# Fitting a nanobody to a DUF1805 domain, one side chain at a time

This site on a DUF1805 domain-containing protein from a Lentisphaerota bacterium poses a problem of mixed chemistry. Methionine, alanine and leucine offer nonpolar surface, but they lie among acidic side chains and exposed backbone. A binder has to cover the greasy parts without stranding the polar ones.

Target sequence: MEIITVGGKQFTSYRIPFSGCNLLFISGETGALGCGYFSLEAANKFGHALAIVSGVNSFHDMMSAEVKACSEKAVEMGVTVGMSGAEALLKMN

Starting nanobody: EVQLVESGGGLVQAGESLRLSCAASGSLSNPVSMGWYRQPPGKQREGVAAIFRDGETIYAESVKGRFAISKANAKNTVYLQMNSLRPEDTAVYYCKVALRGTTYWGQGTQVTVSS

Predicted structure:
């Protein structure tokens, strides 16, 4: 677990190594950025803001990658497919 | 198609500075992100710095306060100012641009920092 800063805001970042890869998650107060292992189904069911990036192996990758999918709540907060992970984090928080 | 060409690498002494440039040879309209990765000898490639569409930046902890990323949108160019260089900064530095679902990589430029 480590703290990263984007746009002057702090986010709590989690890395779970397994099977030679990393499961990655960056959490803000009101929304989060997840790697391709996370599903939007639960986020949509519970009204959570979540954006997904894929092909990532570090938090730097996560922030620089393009959002591939996002929850309905994330869309309401201004997240769109194709924006950077960093921009999505700021939009959701 | 977009091609990225890095320049500005070389051999320097510890404590000196270098400025890397990455120019795009093609249409580069409003990239999602632009940045630098590096691959030290015998290690995996790692992120160094990125600058986003809105001008926000991120840095690897190991370079924070020493390196500065910037861009010139009119020139389709991203820069990396590297100050207070250390031997551990020795690596091949790669430019990366993410644009409309595609990631473009440069060929890399060698930076060698001797003590």
């Amino acid at each position: 677990m480590e703290i990263i800063t984007v746009g002057g805001k702090q986010f709590t970042s989690y890395r779970i190594p397994f099977s030679g890869c990393n499961l990655l998650f960056i959490s803000g107060e009101t929304g989060a950025l997840g790697c391709g292992y996370f599903s939007l189904e639960a986020a949509n069911k519970f009204g959570h803001a979540l954006a997904i990036v894929s092909g990532v192996n570090s938090f730097h990758d996560m922030m620089s990658a393009e959002v591939k999918a996002c929850s309905e709540k994330a869309v309401e907060m201004g997240v769109t497919v194709g924006m950077s992970g960093a921009e999505a984090l700021l939009k959701m928080n | 198609e977009v091609q990225l060409v890095e320049s500005g690498g070389g051999l320097v002494q510890a404590g000196e500075s270098l400025r890397l440039s990455c120019a795009a040879s093609g249409s580069l309209s409003n990239p999602v992100s632009m940045g630098w990765y590096r691959q030290p000898p015998g290690k995996q490639r790692e992120g160094v710095a990125a600058i986003f569409r809105d001008g926000e930046t991120i840095y690897a902890e190991s370079v924070k306060g020493r390196f500065a990323i910037s861009k010139a949108n009119a020139k389709n160019t991203v820069y990396l100012q590297m100050n207070s260089l250390r031997p551990e900064d020795t690596a091949v530095y790669y430019c990366k641009v993410a644009l409309r679902g595609t990631t473009y990589w440069g060929q890399g430029t060698q930076v060698t920092v001797s003590s």

Numbering runs sequentially along each chain, rather than by an antibody scheme. All structures and binding outcomes here were computed, and none was measured. Each round tested a variant of the incumbent, the best design up to that point.

## Round 1: I58P

When I58P went into the binder's CDR2, predicted affinity fell sharply. I58 had rested against the target's helical H60 and M63, and the variant had no reliable docked arrangement. Proline may have both shortened that nonpolar reach and distorted the backbone.

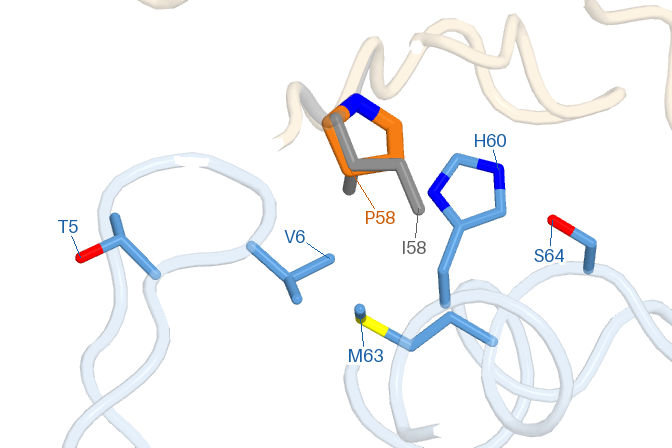
I58P overlaid on the earlier pose near target H60 and M63, with the old side chain gray, the new one orange and target residues blue. Dashes in these pictures mark polar contacts in a single prediction; the description keeps to bonds found in a majority of the models.

## Round 2: R53K and L99R

Following R53K in CDR2 and L99R in CDR3, the complex showed impaired predicted binding. Before and after, position 53 only grazed target E87 and position 99 only grazed target E66, so the added positive charge found no salt bridge. Binder E56 lost contact with target G7, but neither substitution can be singled out.

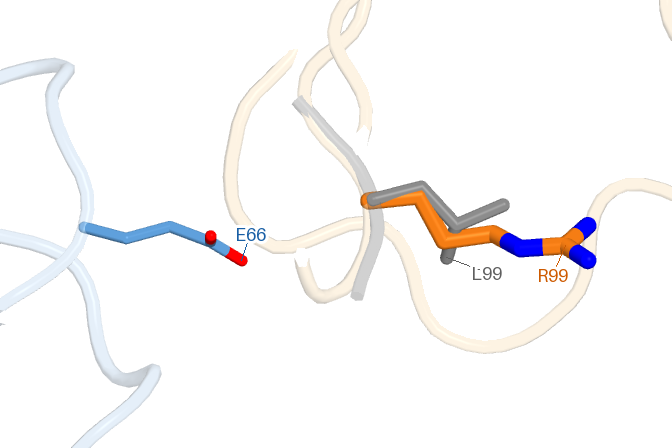
L99R beside target E66.

## Round 3: I58T and L99R

With I58T and L99R, modelled association deteriorated badly, and no dependable pose emerged. Threonine puts a hydroxyl where isoleucine had met target H60 and M63, a plausible cost, though L99R may have contributed.

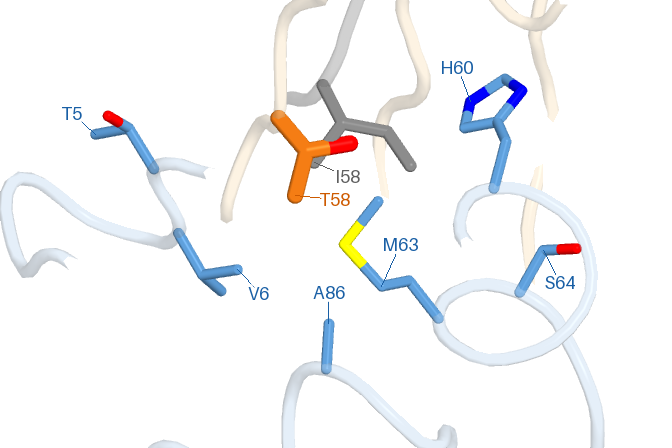
I58T near target V6, H60 and M63.

## Round 4: S33G

The S33G variant was a weaker predicted binder than the incumbent. In CDR1, S33 had hydrogen-bonded to the backbone of target S64. Glycine, lacking the hydroxyl, kept no consistent contact.

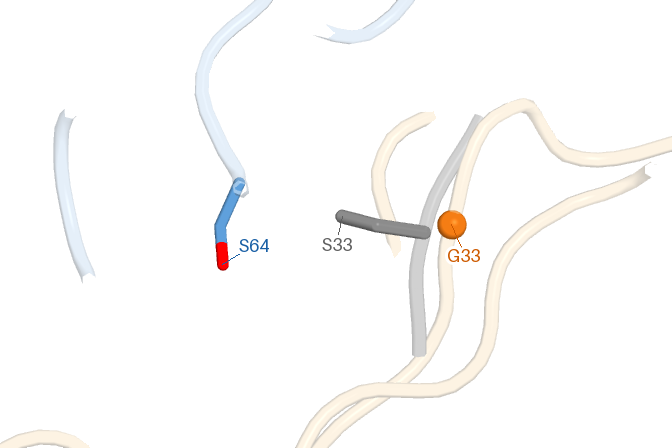
S33G beside target S64.

## Round 5: F52H

F52H brought a steep drop in expected affinity. This CDR2 phenylalanine had covered target M63, S64, S84 and A86, whereas the histidine variant could not be placed with confidence. A polar ring probably suits that partly nonpolar patch poorly.

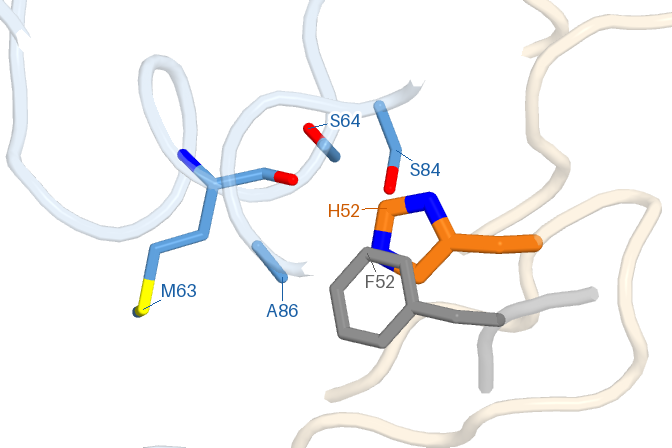
F52H among target M63, S64, S84 and A86.

## Round 6: L99I

When L99I went in, predicted affinity held about level, and the incumbent stayed. Both isomers merely brushed target E66. Binder E56 again lost target G7, suggesting that this contact mattered little.

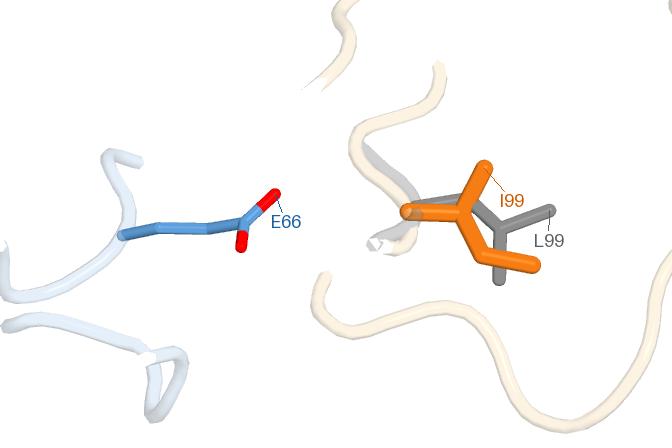
L99I beside target E66.

## Round 7: A98H

Following A98H in CDR3, the complex showed improved predicted binding, and the substitution was kept. Alanine had hardly reached target S64 and E66. Histidine lay against target A65 and hydrogen-bonded to E66, apparently supplying both length and a polar partner for this loop. Binder S33 also settled against target S64 and binder R100 against target G82, while the E56 contact with G7 disappeared.

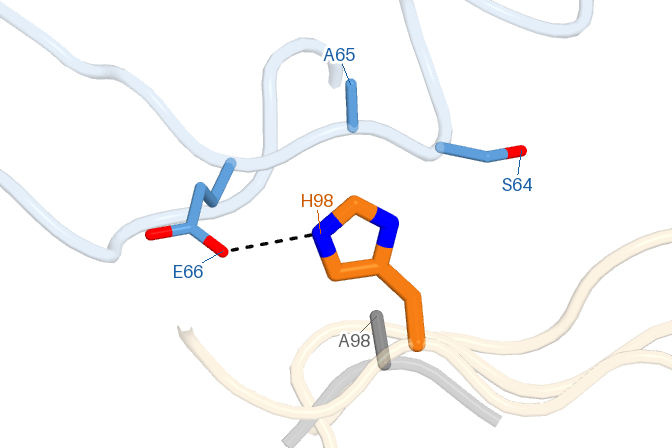
A98H near target S64, A65 and E66.

## Round 8: I58D

With I58D, modelled association deteriorated severely. In the new incumbent, I58 touched target V6 as well as H60 and M63. The aspartate variant had no credible pose, probably because a carboxylate is costly to bury against valine and methionine.

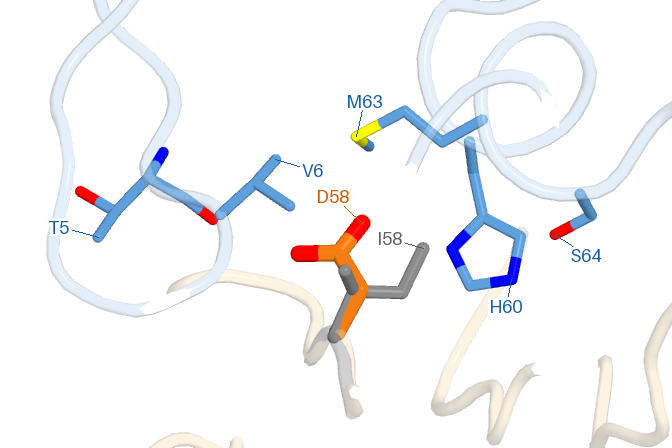
I58D overlaid on the earlier pose near target V6, H60 and M63.

## Round 9: S33R and E56S

The variant carrying S33R and E56S was a far weaker predicted binder than the incumbent. S33 had sat snugly on target S64, bonded to its backbone, and E56 in CDR2 had leaned on target L90. The model no longer docked convincingly. Arginine may be too bulky at 33, but the pairing leaves the cause open.

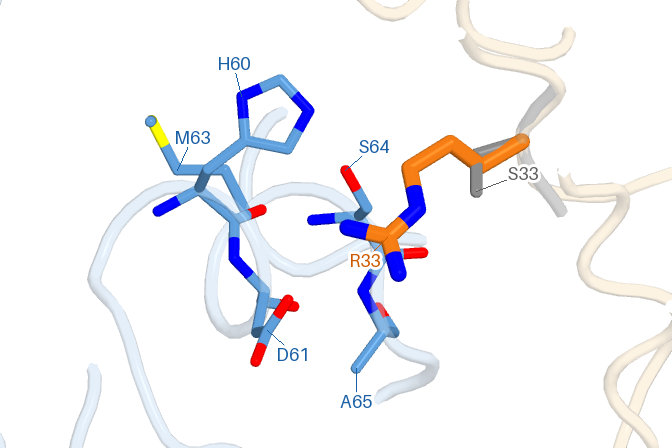
S33R overlaid on the earlier pose near target M63, S64 and A65.

## Round 10: S33G

Tried on the H98 background, S33G cut expected affinity drastically. Serine's hydrogen bond and packing at target S64 gave way to an uncertain pose for the whole binder. Two isolated losses now pointed to this small side chain as an anchor.

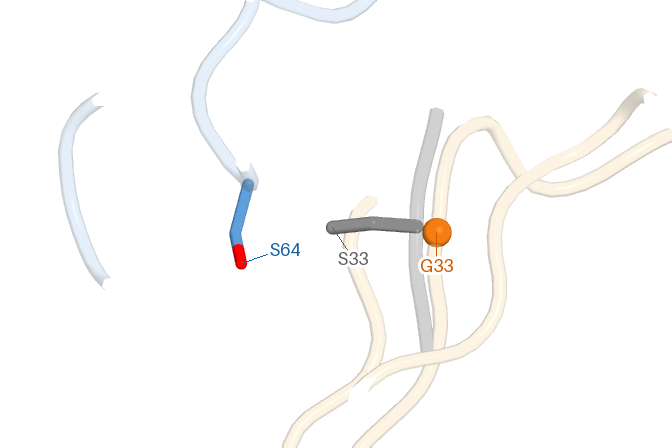
S33G overlaid on the earlier pose beside target S64.

## Round 11: R100E

When R100E went into CDR3, predicted affinity plunged. Arginine had formed a salt bridge with target E66 and lain against both E66 and G82. Glutamate scarcely touched E66, as might be expected when attraction is exchanged for repulsion.

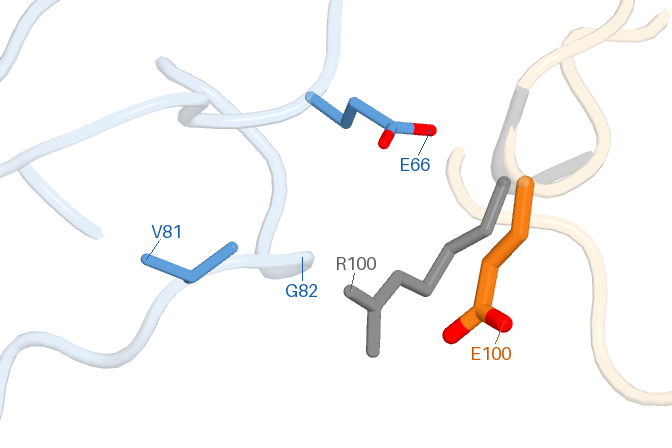
R100E near target E66, V81 and G82.

## Round 12: I58F

Following I58F, the complex showed better predicted binding, and this variant became the incumbent. Phenylalanine retained isoleucine's contacts with target V6, H60 and M63 and extended to I4 and T5, although binder F52 let go of target S64. A larger hydrophobe seemed to fill space that proline, threonine and aspartate could not.

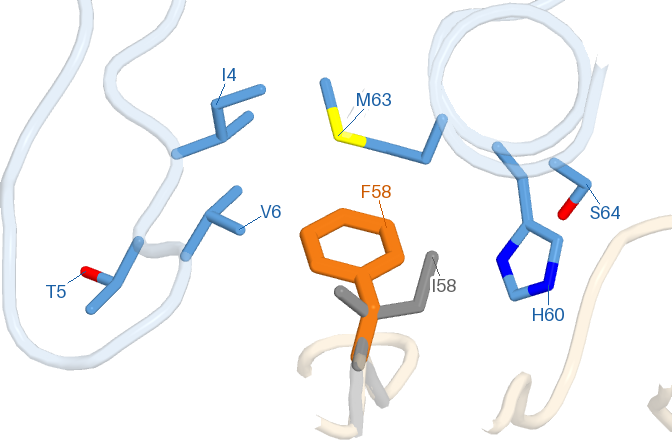
I58F near target I4, T5, V6, H60 and M63.

## Round 13: F52V

With F52V, modelled association improved, and valine was carried forward. F52 had been touching target M63 and A86, while V52 met S84 and E87. Binder F58 gave up target I4 and T5 for S64, and binder D54 gained packing and a backbone hydrogen bond with target E87. A smaller residue may have let CDR2 reseat itself. Given the histidine result, nonpolar character looked more important here than a ring.

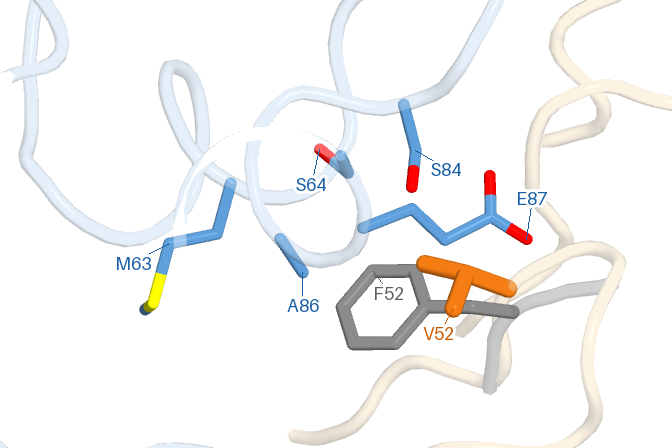
F52V near target M63, S84, A86 and E87.

## Round 14: S33H and R53M

The variant with S33H and R53M was a much weaker predicted binder than the incumbent and lacked a trustworthy pose. S33 had gripped target S64, whereas R53 had only skimmed target G82, M83 and E87. Losing the serine fits the glycine results, though R53M was never tested alone.

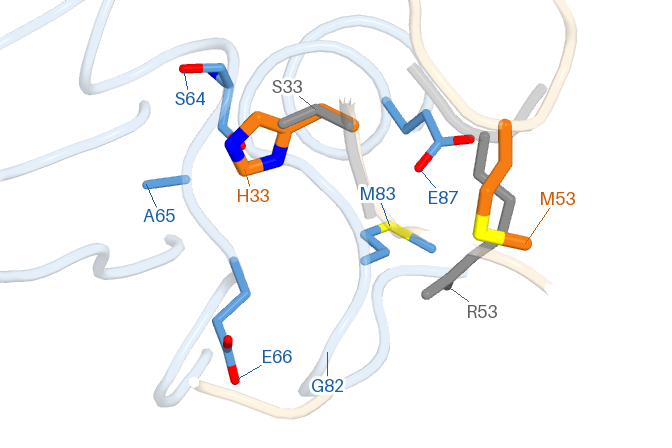
S33H and R53M overlaid on the earlier pose near target S64, G82, M83 and E87.

## Round 15: D54E

After D54E in CDR2, expected affinity stayed roughly put, so the substitution was not adopted. D54 had touched target E87 and bonded to it through the binder's backbone, despite their like charges. Glutamate still touched E87 and hydrogen-bonded to the side chain and backbone of target S84. Losses elsewhere may have offset this: binder V52 left E87, F58 left target A86, and K96 lost its hydrogen bond to target S64.

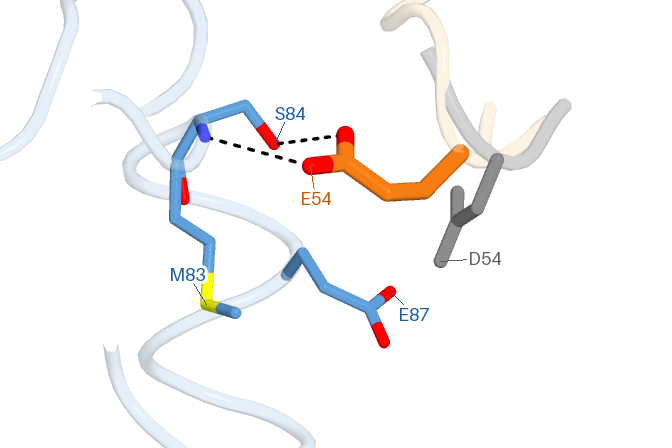
D54E near target M83, S84 and E87.

## Round 16: D54R and E56I

When D54R and E56I went in together, predicted affinity rose, and both were kept. Position 54 gave up its contacts with target E87, including the close approach of two acids, though arginine now sat near the similarly charged target K91. E56 had hydrogen-bonded to the backbone of target G7 and touched L90, while isoleucine nestled against E87 and L90. Binder R53 also packed against E87, and K96 lost its bond to target S64. Removing two acids near E87 and adding a hydrophobe beside L90 could both have helped, but their shares are unknown.

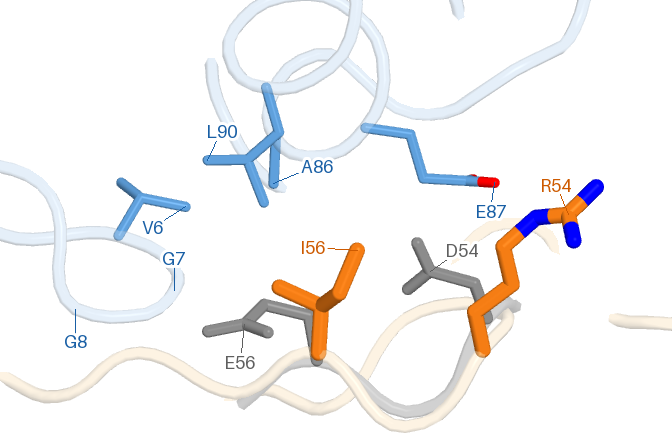
E56I and D54R near target G7, E87 and L90.

## The resulting design

The best design overall carried F52V, D54R, E56I, I58F and A98H. It was predicted to bind far better than the start, with a confidently modelled interface.

Final nanobody: EVQLVESGGGLVQAGESLRLSCAASGSLSNPVSMGWYRQPPGKQREGVAAIVRRGITFYAESVKGRFAISKANAKNTVYLQMNSLRPEDTAVYYCKVHLRGTTYWGQGTQVTVSS

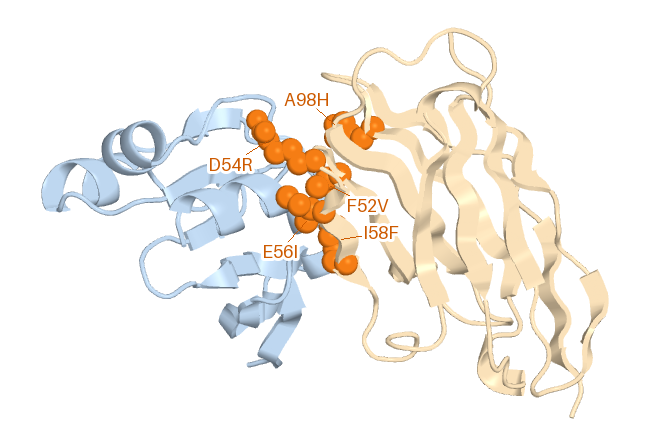
The whole final complex, with the target pale blue, the binder pale orange and the side chains changed from the start as orange spheres.

## What this target wants

The predictions favor a hydrophobic CDR2: a large nonpolar side chain at binder position 58 over target H60 and M63, and a compact one at 52 by target S84 and A86. Isoleucine at 56 beside target L90 and arginine at 54 are supported only as a pair.

They also favor well-placed polar partners: binder S33 for the backbone of target S64, and H98 and R100 for target E66. Binder V32, Y37 and G101 kept their contacts from start to finish but were never varied.

The changes the models disfavor are proline or small polar residues at 58, histidine at 52, an acid at 100 facing target E66, and replacing the serine at 33.